Interviewer: What is the target, and which part of it are we looking at?

Designer: It is an (S)-ureidoglycine aminohydrolase cupin domain-containing protein from Hyphomicrobiales, possibly just one domain of it. The site consists mostly of strands and loops.

Interviewer: The target sequence is: MTGIVRIDTSPLDRVADPIDPAKVLAGAPVTGTRPATEDDARGFYTGVWESAPGTWSVDYAEDELCVILVGRLRLTSEAGHAEEFSAGQSFVIPRGFRGTWETIEPVRKIYAILTA

The starting nanobody, numbered sequentially rather than by an antibody scheme, is: QVQLQESGGGLVQPGGSLRLSCAASGLTRLNRVEGWFRQAPGKEREFVAMISWSGVKTDYADSVKGRFTISRDNGKNTVYLQMDSLKPEDTAVYYCAAGYFYFQGGRLQYAYDSWGQGTQVTVSS

Predicted complex (target, then binder):
């Protein structure tokens, strides 16, 4: 199927997917996802993601563009360099990034992920 | 409510074939996957095969790769497991499962939260 894919940025109906307990550092974070693009063959995925507060370790195997619509988060690298982002800000997490993600205030973001 | 109904199990001789079907209803997730798992007597349930909603992404346990084929017919909301070259060690109750994928910490993850009642496959001479 080809065509323009609209991304529905409205709040998710369900935000209840747990983080692997072995990776959780604080809180009881849960997430939710509404996919828009699911191109398994090309490794390209877009959609909307939400997260409740909490902190967990991350180890990125893919590049991810994040466009923050609501909330506040902090990314901290293994070296201890921390950056905070909030609504209206955007960033790219490059593959190979290792560190922590902290959702400080409930987050909603648009994502674009390249796995190839 | 998601409901999954397996069919097609039975008794077959070694080297034979069976085709399992899983009819699904109530699937409402946009990020859907379906799969097959099996549990032999005295063993833990183990992964057999999975397929994404688009049908493009499939994966298999090493023990069945090359012998089993998962497929789907979205017009019938049905997932199939074609099992060829069956061996006695394939004897198990086979479960259809439905779930979702998500990205967490930069990794693609799968979770299966709905299960069928199971169908017995017995491979015996």
């Amino acid at each position: 199927m080809t065509g323009i894919v609209r991304i529905d940025t409205s709040p998710l109906d369900r935000v209840a997917d747990p983080i692997d307990p072995a990776k959780v550092l604080a809180g009881a974070p849960v997430t939710g996802t509404r996919p828009a693009t699911e191109d398994d063959a090309r490794g390209f995925y877009t959609g909307v993601w939400e997260s409740a507060p909490g902190t967990w370790s991350v180890d990125y195997a893919e590049d991810e563009l994040c466009v923050i619509l609501v909330g506040r988060l902090r990314l901290t690298s293994e070296a201890g360099h921390a950056e905070e982002f909030s609504a209206g800000q955007s960033f790219v997490i490059p593959r190979g990034f290792r560190g922590t993600w902290e959702t400080i205030e409930p987050v909603r973001k648009i994502y674009a992920i390249l796995t190839a | 409510q998601v409901q999954l109904q397996e069919s097609g199990g039975g008794l077959v001789q070694p080297g034979g074939s069976l085709r399992l079907s899983c009819a699904a209803s109530g699937l409402t997730r946009l990020n859907r996957v379906e799969g097959w798992f099996r549990q032999a007597p005295g063993k833990e349930r183990e992964f057999v095969a999975m397929i994404s909603w688009s049908g493009v992404k499939t994966d298999y346990a090493d023990s069945v790769k090359g012998r089993f084929t998962i497929s789907r017919d979205n017009g019938k909301n049905t997932v199939y497991l074609q099992m060829d070259s069956l061996k006695p060690e394939d004897t198990a109750v086979y479960y259809c499962a439905a779930g979702y994928f998500y990205f967490q910490g930069g990794r693609l993850q799968y979770a299966y939260d709905s299960w069928g009642q199971g169908t017995q496959v017995t491979v015996s001479s």

Designer: Every structure and binding outcome here is computed, not measured.

Interviewer: Should I expect the binder mutations R29D, V56A, Y102F and G106S to boost binding?

Designer: No, expect a decline. Neither this variant nor the start has a reliable placement on the target, so contacts cannot explain it.

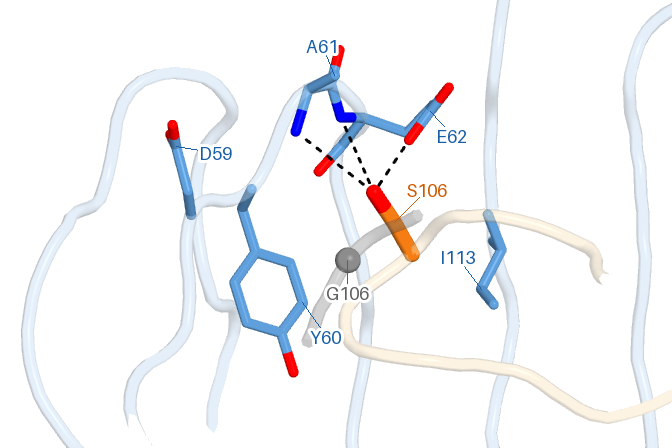
G106S near target D59, Y60 and E62, with the old side chain gray, the new one orange and target residues blue. Each close-up shows one of several predicted models, with close polar atoms joined by dashes; the text follows the consensus of the predictions, so the two can differ.

Interviewer: True or false: R29N, N31M, G106R and R107Y together leave binding about equal?

Designer: False; predicted binding is worse. With these CDR1 and CDR3 changes, the placement stays uncertain.

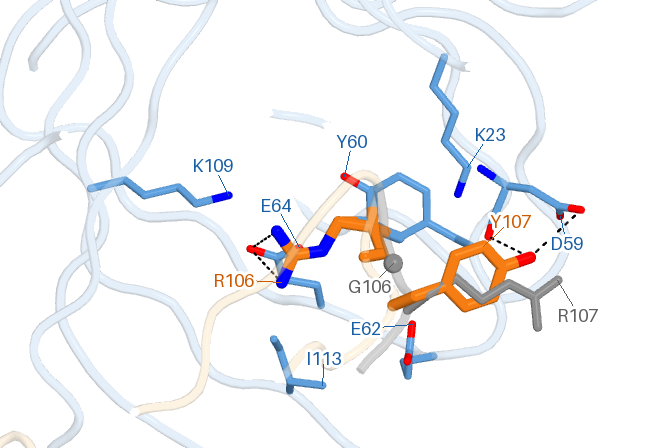
G106R and R107Y near target K23, D59 and E62.

Interviewer: Do S54R, Y100L, F103L and G105L disrupt association?

Designer: Yes, it is predicted to suffer. CDR3 loses two aromatic rings, but without a trustworthy complex I cannot blame that.

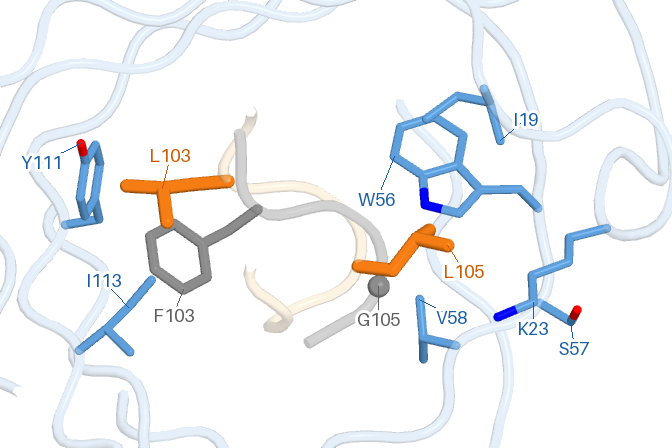
G105L and F103L near target I19, W56 and I113.

Interviewer: Should G105R alone boost binding?

Designer: No, expect a decline. This CDR3 glycine may provide useful flexibility, though there are no dependable contacts to check.

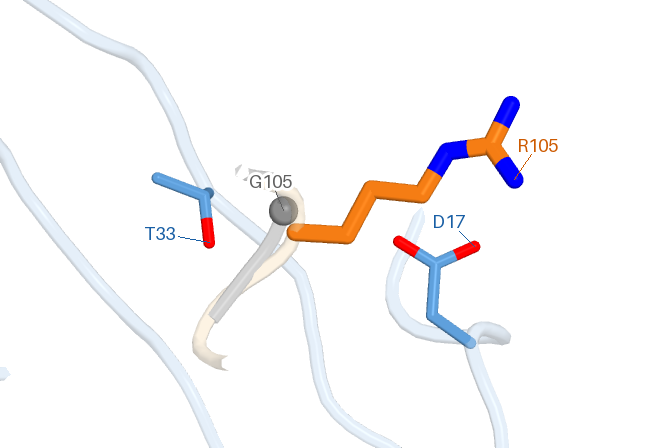
G105R near target D17 and T33, with the old binder laid onto the new pose.

Interviewer: Suppose I claim that R29S, L30Y, V56I and G106L make no difference.

Designer: False; modelled binding is weaker, and how the binder sits is still unresolved.

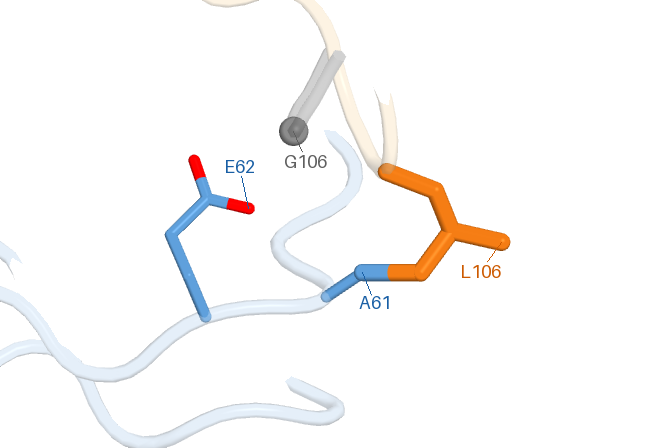
G106L near target A61 and E62, with the old binder laid onto the new pose.

Interviewer: Does F103I disrupt association?

Designer: Yes, in the prediction. A branched side chain may substitute poorly for this CDR3 ring, though the geometry is uncertain. The start remains the incumbent, our best design so far.

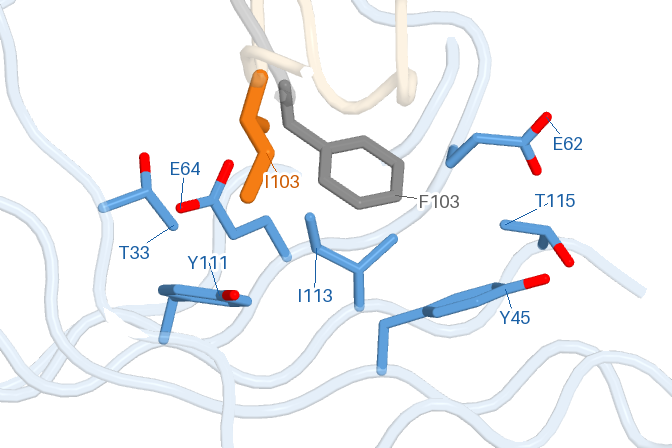
F103I near target Y45, I113 and T115.

Interviewer: Should I expect a boost from R107G?

Designer: Yes, a large one is predicted, and this becomes the incumbent. The binder now has a credible placement, with the backbone of G107 in CDR3 hydrogen-bonding to target E62. Arginine might seem suited to an acidic neighbour, but I infer that room or backbone freedom matters more here.

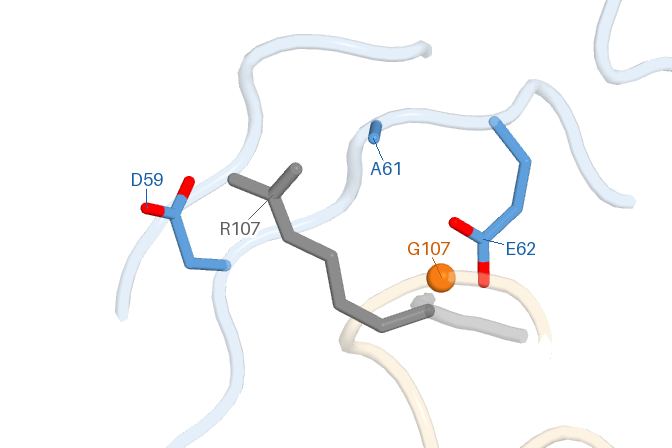
R107G near target D59, A61 and E62.

Interviewer: True or false: adding V56L, Y100H, F103D and Q104K roughly matches the incumbent?

Designer: False; predicted binding is far worse. In the incumbent, binder V56 rests against target A41, and Y100 hydrogen-bonds to target R14 and D17. Binder F103 nestles against target Y45, I113 and T115, while Q104 hydrogen-bonds to target D17, P18, T31 and W56. The variant has no reliable placement. Putting aspartate in the ring's largely nonpolar surroundings is plausibly costly, but this round does not isolate it.

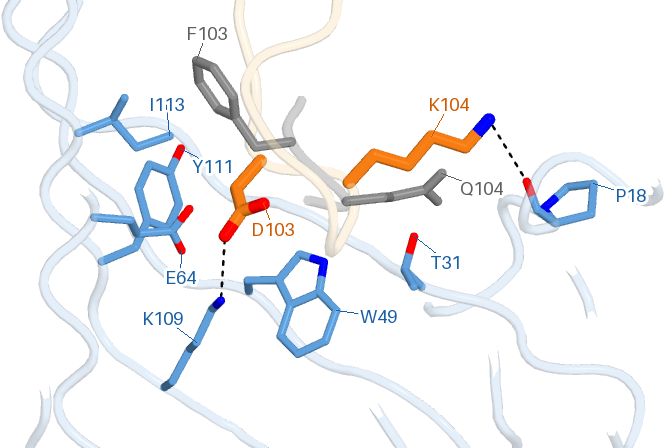
F103D and Q104K near target T31, W49 and I113.

Interviewer: Does G106Y disrupt association?

Designer: No, predicted association improves, so it is kept. The glycine only grazes target D59 and E62, whereas tyrosine lies against I19, D20, K23 and W56 and hydrogen-bonds to the D20 backbone. That added surface apparently outweighs losing binder G107's hydrogen bond and Q104's packing against target T31.

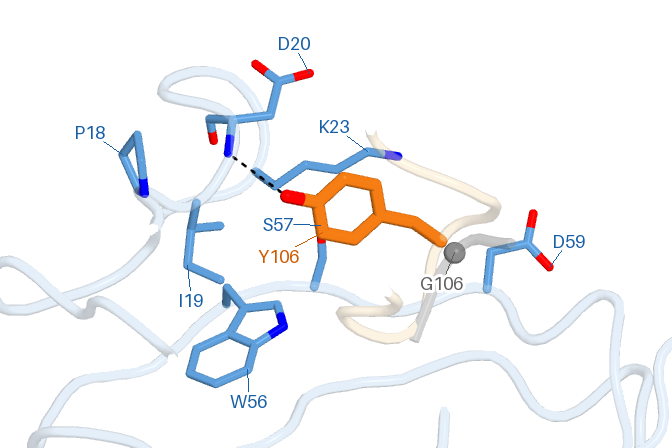
G106Y near target I19, D20, K23 and W56.

Interviewer: Should R32I, S54N, G105D and Y106A boost binding?

Designer: No, expect a steep decline, with the placement uncertain again. Alanine removes the tyrosine ring, and aspartate puts negative charge where binder G105 pairs backbone to backbone with target D59. Binder S54, which hydrogen-bonds to target D40, changes too, so several causes are possible.

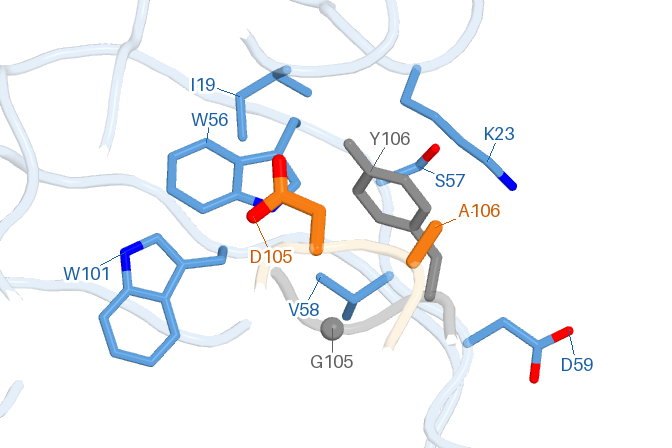
Y106A and G105D near target I19, W56 and D59, with the variant laid onto the earlier design's pose.

Interviewer: My claim is that N31R and the incumbent bind about equally. True?

Designer: True, as modelled. Either CDR1 residue touches target P35 and hydrogen-bonds through its backbone to E38, a bond that needs no particular side chain. Arginine also reaches target T33 without evident benefit, so N31 stays.

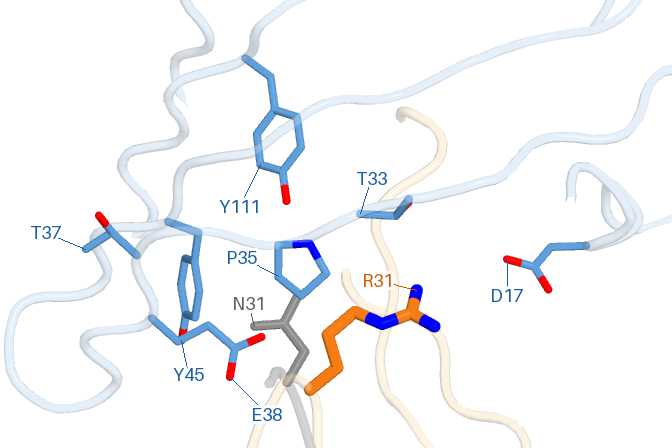
N31R near target T33, P35 and E38.

Interviewer: Do L30S, F103Y, Q104N and Y106G disrupt association?

Designer: Yes, severely, by prediction. The binder shifts, and its Y103 finds hydrogen bonds to target E64 and K109, while S30 trades packing against target P35 and A36 for a bond to the E38 backbone. But the shorter N104 loses glutamine's hydrogen bonds, G106 loses the ring's packing, and G105 lets go of target D59. The new bonds seemingly cannot replace that CDR3 fit.

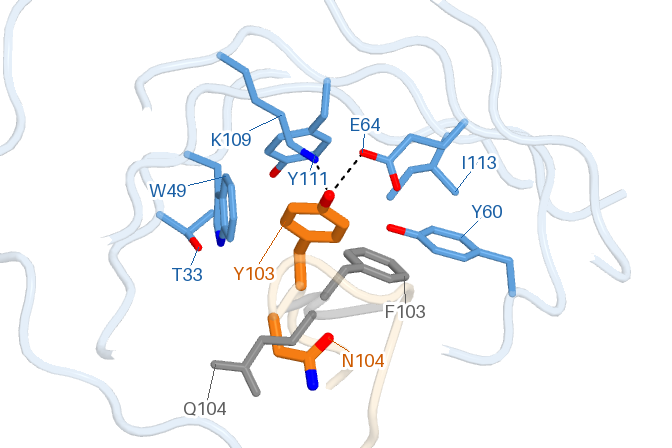
F103Y and Q104N near target T33, W49, E64 and K109.

Interviewer: Should I expect S52E to boost binding?

Designer: No, expect a decline. This CDR2 serine hydrogen-bonds to target D40, while glutamate sits near target E38, which probably repels it. The binder shifts, losing hydrogen bonds from its S54, Y100 and F103.

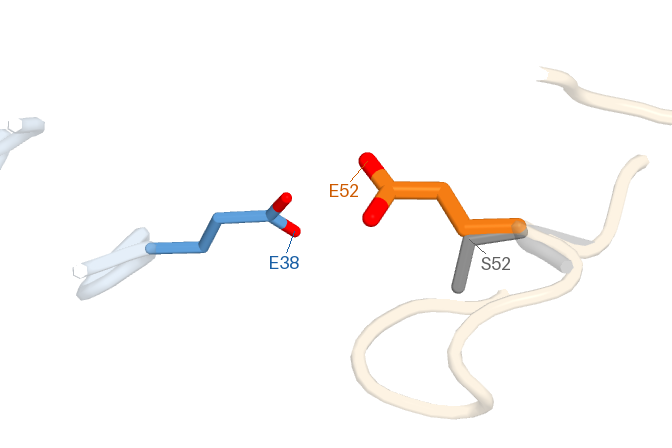
S52E near target E38, with the old binder laid onto the new pose.

Interviewer: True or false: Y100V binds about as well as the incumbent?

Designer: False; computed binding is worse. The tyrosine lies against target D17 and hydrogen-bonds to it and R14. Valine makes no lasting contact, presumably because it lacks both the reach and the hydroxyl.

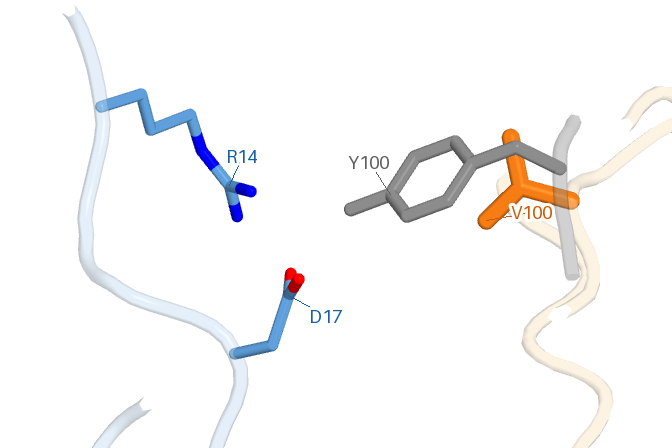
Y100V near target R14 and D17.

Interviewer: Do R29N, R32K, S52R and K57I disrupt association?

Designer: No, it is predicted to strengthen, and all four carry forward. Binder K32 forms a salt bridge with target E38, which R32 only brushes, and R52 replaces serine's hydrogen bond to target D40 with packing and a salt bridge. Binder I57 touches D40 as lysine does, while N29 gives up a bond to the target's T33 backbone. The charge pairs may help, but no mutation earns the credit alone.

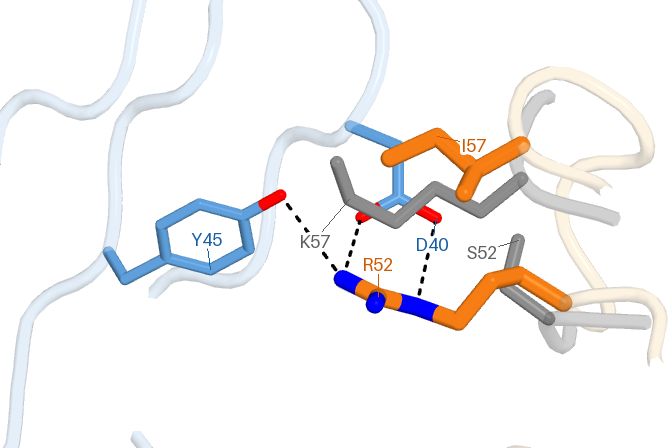
S52R and K57I near target D40 and Y45.

Interviewer: Should R52T boost binding from there?

Designer: No, expect a large decline. Threonine scarcely reaches target D40, so both the salt bridge and the packing go, as does binder S54's packing there. Either charge or reach could be responsible.

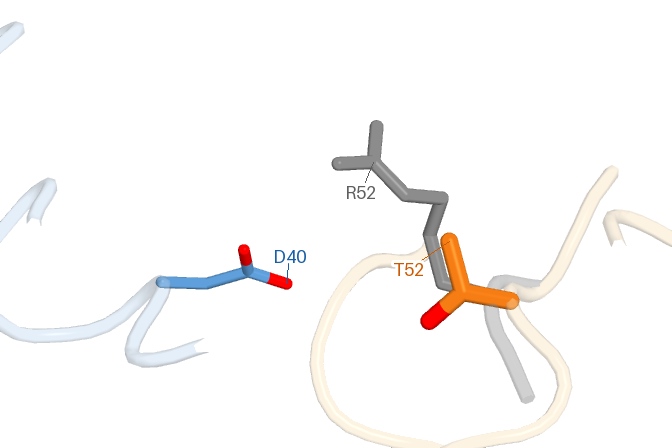
R52T near target D40, with the old binder laid onto the new pose.

Interviewer: True or false: K32R, R52L, S54Q and L108R leave binding about equal?

Designer: False; predicted binding is better, making this the incumbent. Both salt bridges disappear, yet binder L52 still packs against target D40, suggesting that reach can serve without charge. Where S54 contacts only target D40, Q54 lies against E38 and D40 and hydrogen-bonds to both backbones. Binder R108 packs against and hydrogen-bonds to target Y45, whereas leucine has no stable contact, and N31 regains its contacts with target P35 and E38. The individual contributions remain unknown.

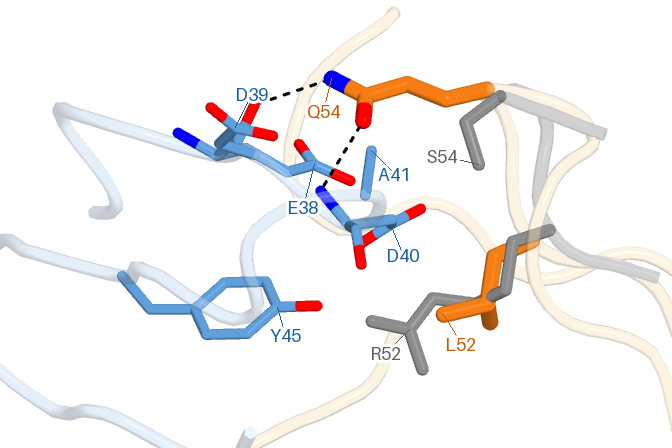
S54Q and R52L near target E38, D40 and Y45.

Interviewer: Which design comes out best overall?

Designer: That one, with a confidently modelled interface and predicted binding far better than the start's. It carries R29N, S52L, S54Q, K57I, G106Y, R107G and L108R, giving: QVQLQESGGGLVQPGGSLRLSCAASGLTNLNRVEGWFRQAPGKEREFVAMILWQGVITDYADSVKGRFTISRDNGKNTVYLQMDSLKPEDTAVYYCAAGYFYFQGYGRQYAYDSWGQGTQVTVSS

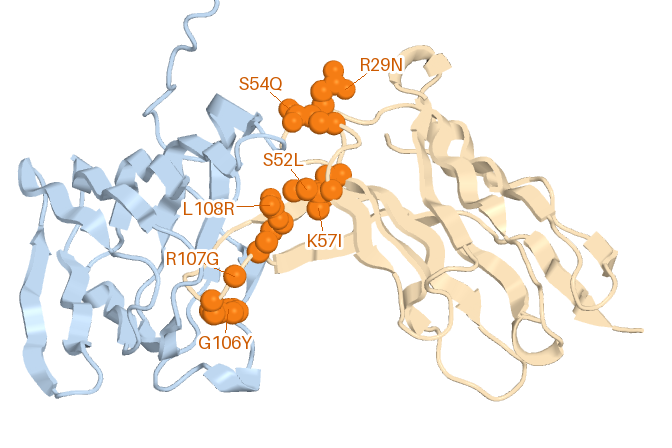
The final complex, with the target pale blue, the binder pale orange and side chains that differ from the start as orange spheres.

Interviewer: What does this target want from a binder?

Designer: The predictions favor an interface led by CDR3. Single mutations support glycine at 107, tyrosine at 106 against target I19, K23 and W56, and tyrosine at 100 for target R14 and D17. With less direct evidence, they favor phenylalanine at 103 against target Y45 and I113, glutamine's hydrogen bonds at 104, glycine at 105 beside target D59, and arginine at 108 on target Y45.

In CDR2, they favor a side chain at 52 long enough to pack against target D40, such as leucine or arginine, and glutamine at 54 to reach the nearby backbone. CDR1 adds contacts to target P35 from L30 and N31. The predictions disfavor negative charge at 52, shrinking the CDR3 aromatics, and restoring arginine at 107, however attractive a positive charge looks beside this acidic surface.